Designing a minibinder against mycothiol acetyltransferase

A phenylalanine on a strand of mycothiol acetyltransferase from Planctomycetota lies between a helix and a strand of the 68-residue minibinder studied here. All structures and binding effects described are computed estimates and would need confirming by experiment.

Target sequence: MKYIRRFRMEVRCDAVSGTSELPDGYRWVRWTPELARRHARVKFLSFRSEIDTRLFSCFETYRGCLKLMNDICRQSSFFPDSTWLIAKQSFVDLSTLDCGTIQGMRVAEKLGAIQNVGIIRDARGLGLGRALVVKAIEGFRETGAQRVYLEVTADNRPAVALYESLGFRVTRTMFKAARRFSAPVRV

Starting binder: MKKESIEDKFKRKIKEYKKKGPSNKDLADFAYELLNRLADESDDDDDYVLEVEVIEDGKVEIKFFDIV

Co-folded model of the target and the binder:
């Protein structure tokens, strides 16, 4: 198979179903520029060996993820109010573990975009991915955006199902050659 | 006489299929199968990629990208 099916999915901000509440022991970390390396690490840990590395070679290494994160946060459309980490507090040594990441872009006055949603493997199955998406949409809604879109590989069935459960619907089906691109960022 | 490009062959077959009045899902599935079949027929290390988007209203957009 030489082509990978991807979806563009969209939702109206006022039609989103779900909550951004986190399980006990998990907390939101608001974007600041100093967090770029932490976001990059979560991207690397979340996407390595995943299906999207066949399209986006930047996910194969931490350095590639760091370059991607720096490129994202330098774009004029980069949207801090929809860019978040999830961190877990360790009960044993009181250290923290970053376990989830999302980046938002404000691509037009009324249109937001979600770039990457990543959860490290050991933190999956806790509803954190759902919470990240809702949190990003809250940031878009509170600042006047009306719609949000994202792109996802169609074979990532858990992600597609998650987005559908939040009210996203497919508005475009895209077929991309199974070969590497430098970055998944769109404007 | 010139050989038909992959892009022109894809466009022609999509146009013929659309005459059957397919749903957007059926059109996307047909486009997917057609792209893979045409890629298998060329079956070499080409320096380009053909990308296709199927939009809600049944429009099909085609983009060519060279591998650099």

That phenylalanine is the target's F175. The binder's first strand pairs with the target strand carrying it, through backbone hydrogen bonds from V52 to F175, V54 to T173 and E56 to T171. The binder's second helix lays Y32 and L35 against the target's Y3 and F175, and its D29 forms a salt bridge with the target's R5. Every edit is to the binder, and each design is built on and compared with the best so far, the incumbent.

Given A28S, the design is expected to surpass the starting binder in binding the target. Alanine on the second helix rests against the target's T173, whereas serine only grazes T173 and F175. The gain may be indirect: the binder's Y32 adds a hydrogen bond to the target's Y3 backbone, and its D44 and E61 form salt bridges with K2 and R172. The serine is retained.

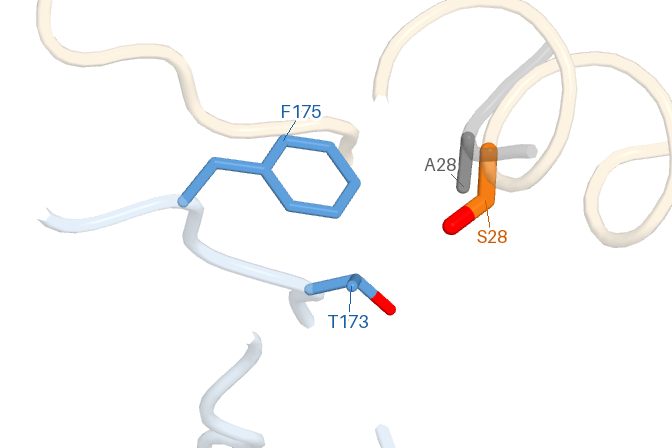
A28S beside the target's T173 and F175, with the old side chain gray, the new one orange and target residues blue. Here and below, any dashes link polar atoms that lie close in one sampled model; the text goes by what most predictions agree on, which may be fewer bonds.

In the N36S/D40G/V49M/V54L design, predicted binding is weaker than in the incumbent. The shorter serine gives up N36's hydrogen bonds to the backbone of the target's K2 and Y3, and glycine loses a faint contact with K2. Residue 49 trades the target's A177 for K176, leucine 54 loses the backbone bond to T173, and the binder settles differently. Lost backbone bonds are a plausible cause, though no single edit can be blamed.

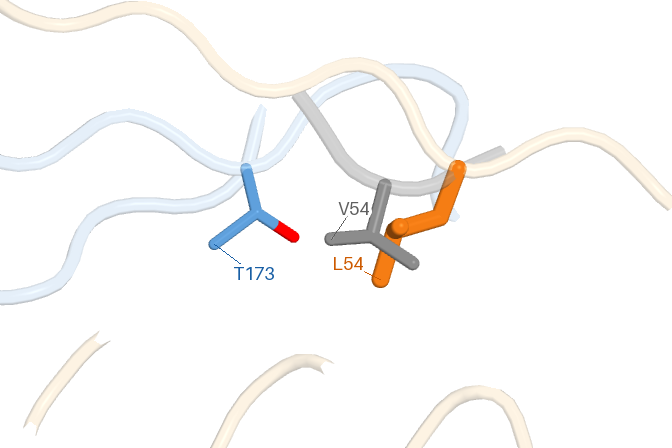
V54L near the target's T173, with the old binder laid onto the new pose.

The L50F/V54I form is predicted to grip the target more tightly. Both edits lie on the first strand and preserve its backbone bonds to the target's Y3 and T173. Isoleucine, β-branched like valine but longer, also reaches F175, and the binder's S28 now hydrogen-bonds to R5. These gains may outweigh Y32's lost contacts with the target's M1 and Y3, and both edits carry forward.

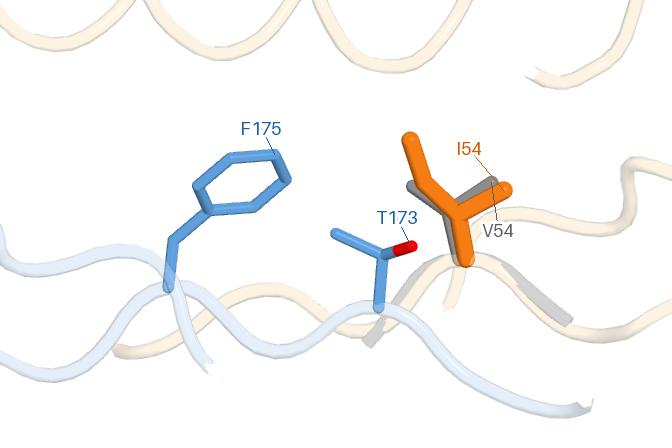
V54I with the target's T173 and F175.

Given S28T/L35V, the design is expected to fall short of the incumbent. Threonine leans on the target's T173 and F175 but lacks serine's hydrogen bond to R5. Valine still meets Y3 but no longer reaches F175. Either loss on the helix could account for the decline.

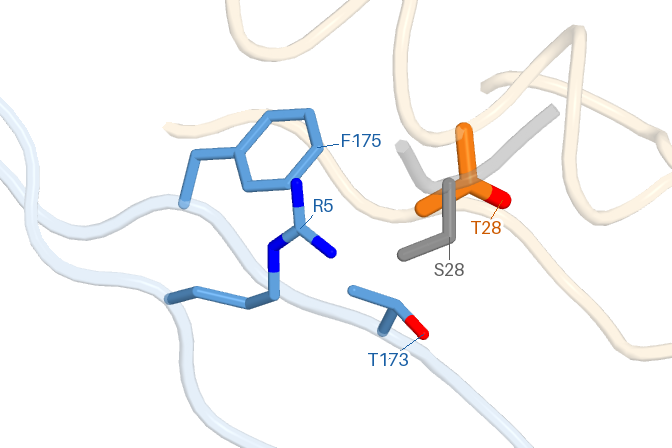
S28T among the target's R5, T173 and F175.

With A31V/V49I/E51D/I55F, the modelled association is stronger than the incumbent's. Valine 31 offers more hydrocarbon than alanine to the target's F175, residue 49 still just brushes A177, and phenylalanine replaces isoleucine against R172, where a ring can suit arginine's flat end. Yet aspartate 51 touches K176 without the former salt bridge, and the binder's E56 loses its backbone bond to T171. The contacts do not clearly explain the gain, but all four edits are kept.

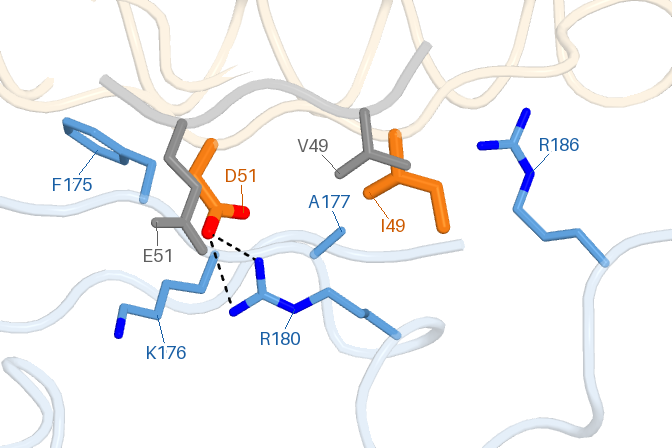
E51D and V49I near the target's F175, K176, A177, R180 and R186.

The Y48F form is predicted to hold the target about as tightly as the incumbent. Neither ring at this strand position makes lasting contact with the target, so the hydroxyl appears dispensable. The incumbent stands.

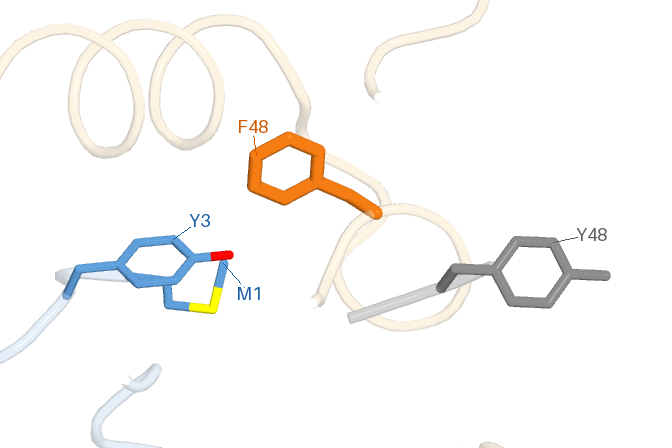
Y48F and the target's M1 and Y3, with the old binder laid onto the new pose.

Given V31T/V52E, the design is expected to bind far more weakly. Threonine still touches the target's F175, but glutamate 52 loses both the backbone bond and the side-chain contact with it, meeting K176 instead. The binder moves, and its E53 parts from R172 and M174. Polar groups, especially a charge, probably suit the surroundings of F175 poorly.

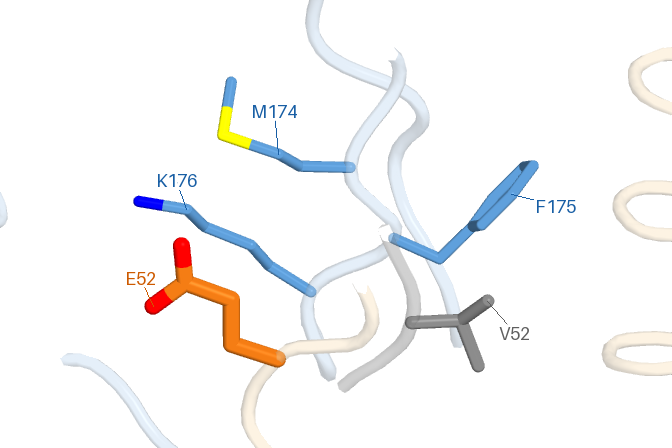
V52E by the target's M174, F175 and K176, with the old binder laid onto the new pose.

In the K11E/S28A/D51E/F65Y design, computed binding is about as strong as in the incumbent, which remains. Positions 11 and 65 stay off the interface. Alanine 28 exchanges the hydrogen bond to the target's R5 for contact with F175, and glutamate 51 leaves K176. Serine 28 thus seems inessential here, although the other edits could mask its loss.

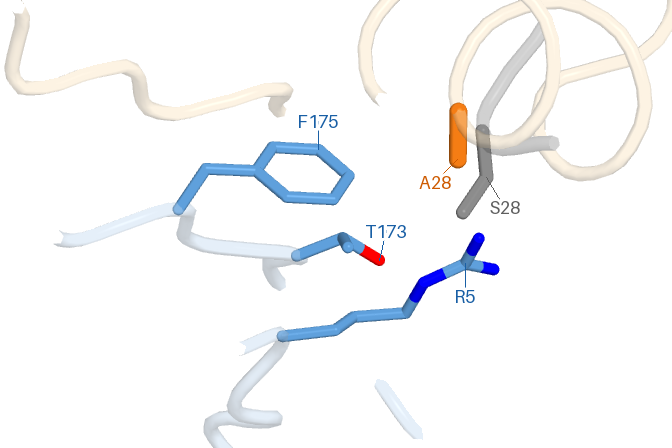
S28A with the target's R5, T173 and F175.

The D8E form is predicted to grip about as tightly as the incumbent and is not adopted. The edit conserves a charge on the first helix, and neither side chain engages the target.

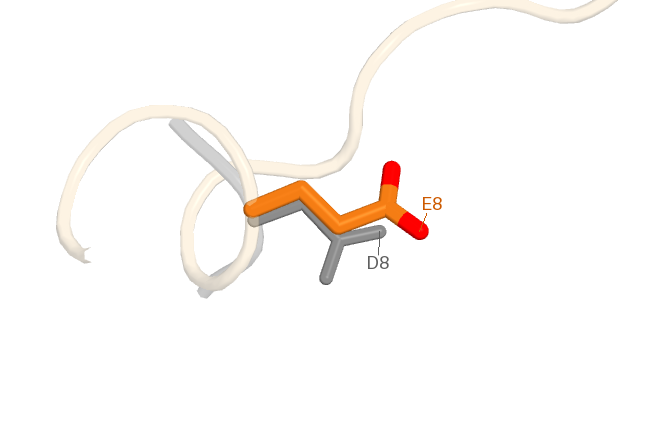
D8E, with no target residue close enough to be drawn.

Given L35K/I67L, the design is expected to fall far short of the incumbent. No reliable bound arrangement emerges, so new contacts cannot be read. The binder's I67 has no stable target contact in the incumbent, while L35 sits against the target's Y3 and F175, making a charge among those rings the likelier cause.

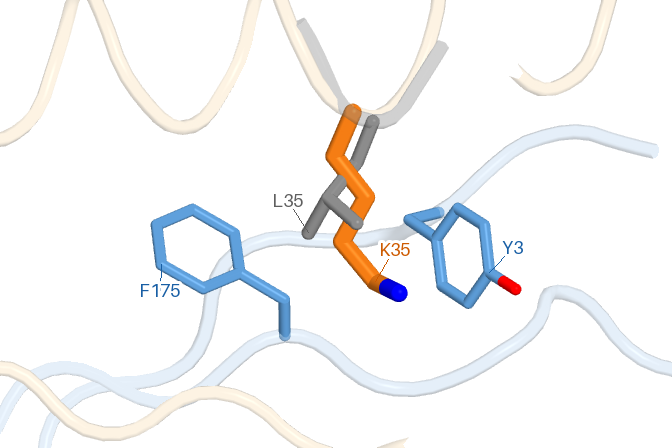
L35K beside the target's Y3 and F175.

For Y32L/E53T, the predicted bond with the target is stronger than the incumbent's. Leucine keeps tyrosine's contacts with the target's Y3 and F175 but leaves R5. Threonine, a good strand former, gives up the salt bridge to R172 while lying against R172 and M174. The binder's F50 gains contact with Y3 and D51 forms a salt bridge with K176, suggesting a closer overall fit. The pair joins the incumbent.

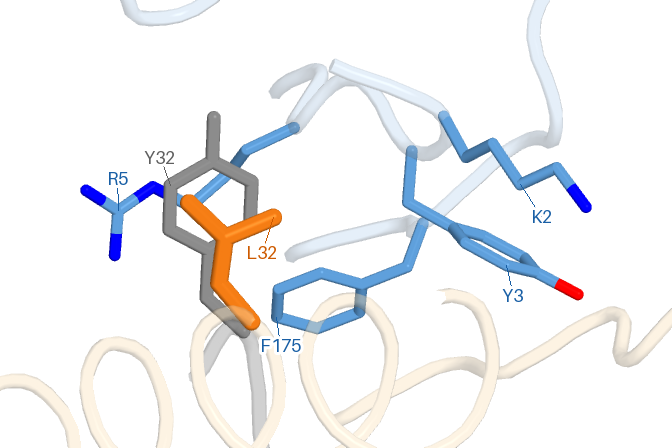
Y32L near the target's K2, Y3, R5 and F175.

The L35F/F55Q form is predicted to grip far less tightly. Phenylalanine 35 still meets the target's Y3 and F175, and glutamine 55 even adds a hydrogen bond to R172, but the binder's F50 loses its backbone bond to Y3. The bulkier residue 35 may crowd the site, though losing the ring at 55 could also matter.

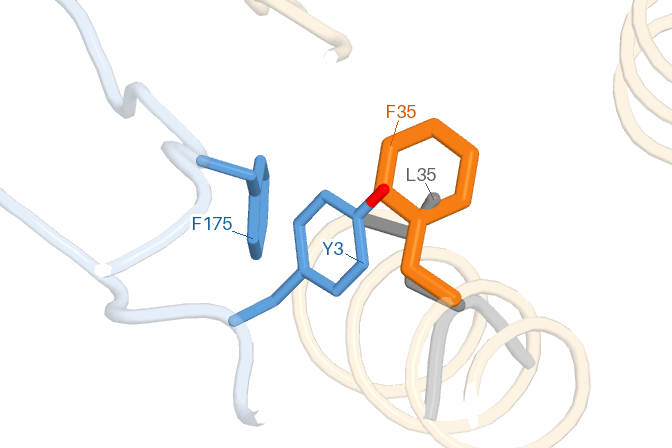
L35F against the target's Y3 and F175.

Given A39M/D47N, the design is expected roughly to equal the incumbent, which stays. Methionine on the helix reaches the target's M1 and Y3, where alanine only skims Y3, while the loop asparagine loses a marginal contact with R180. The added peripheral contact brings no evident net benefit.

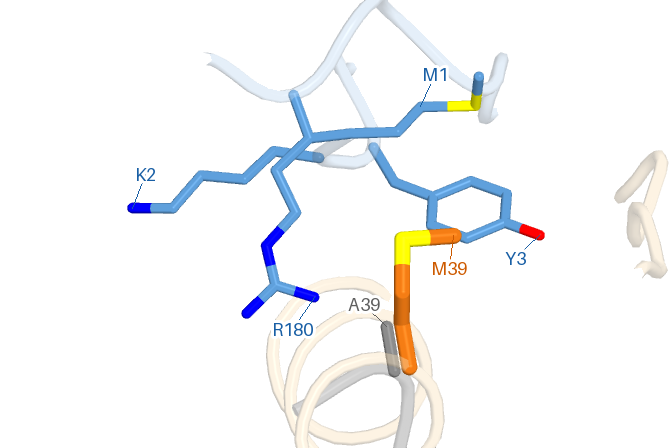
A39M with the target's M1, K2, Y3 and R180.

In the I49L/F50L design, modelled binding is weaker than in the incumbent. Residue 49 remains marginal to the target's Y3 and A177. Leucine 50 keeps the backbone bond to Y3 but loses phenylalanine's side-chain contact, and the binder's D51 loses its salt bridge to K176. The ring at 50 therefore seems useful, although it is never tested alone.

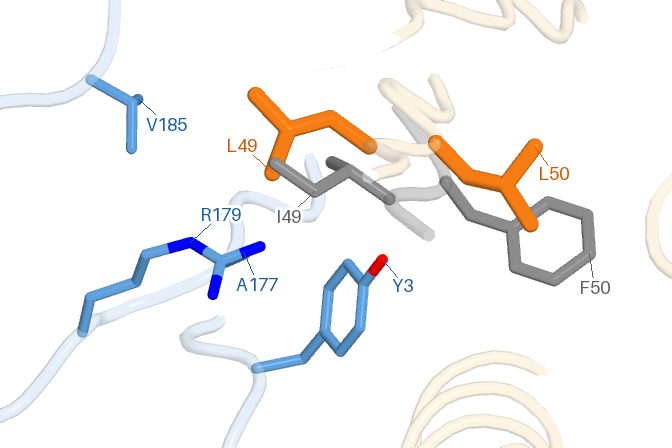
F50L and I49L near the target's Y3, A177, R179 and V185.

The D29P/I54R form is predicted to hold the target far less tightly, and no dependable complex is obtained. Proline removes the charge that pairs with the target's R5 and may disturb the helix. Arginine replaces a hydrophobic neighbor of F175 with a positive charge near an arginine-rich strand. Either could be enough.

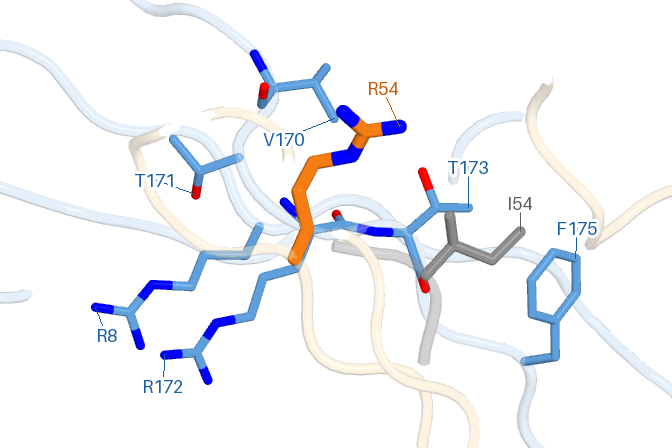
I54R among the target's R8, V170, T171, R172, T173 and F175, with the variant laid onto the earlier design's pose.

The best design overall carries A28S/A31V/Y32L/V49I/L50F/E51D/E53T/V54I/I55F. It is predicted to bind far better than the starting binder, with a confidently modelled interface.

Final binder: MKKESIEDKFKRKIKEYKKKGPSNKDLSDFVLELLNRLADESDDDDDYIFDVTIFEDGKVEIKFFDIV

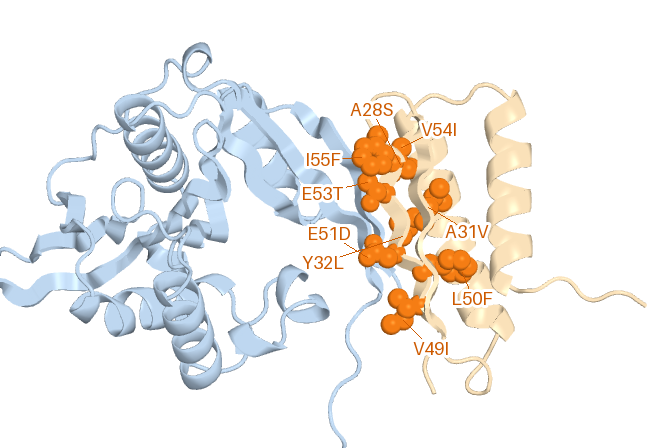
The final complex, with the target pale blue, the binder pale orange and side chains that differ from the start shown as orange spheres.

For this target, the predictions favor a binder strand with backbone bonds from positions 50, 52 and 54 to the target's Y3, F175 and T173, and a hydrophobic cover over Y3 and F175. That cover is best supplied by mid-sized aliphatic side chains (V31, L32, L35, V52 and I54) and a ring at 50, with T53 and F55 lying against the target's R172. Polar groups belong at the rim, where the binder's S28 and D29 meet R5, N36 meets the Y3 backbone, D51 meets K176 and E56 meets R169. Although these inferences rest mostly on combined edits, the predictions argue against charges at 35, 52 or 54, a smaller or bulkier residue at 35, proline at 29, and changes that cost the strand its pairing with the target.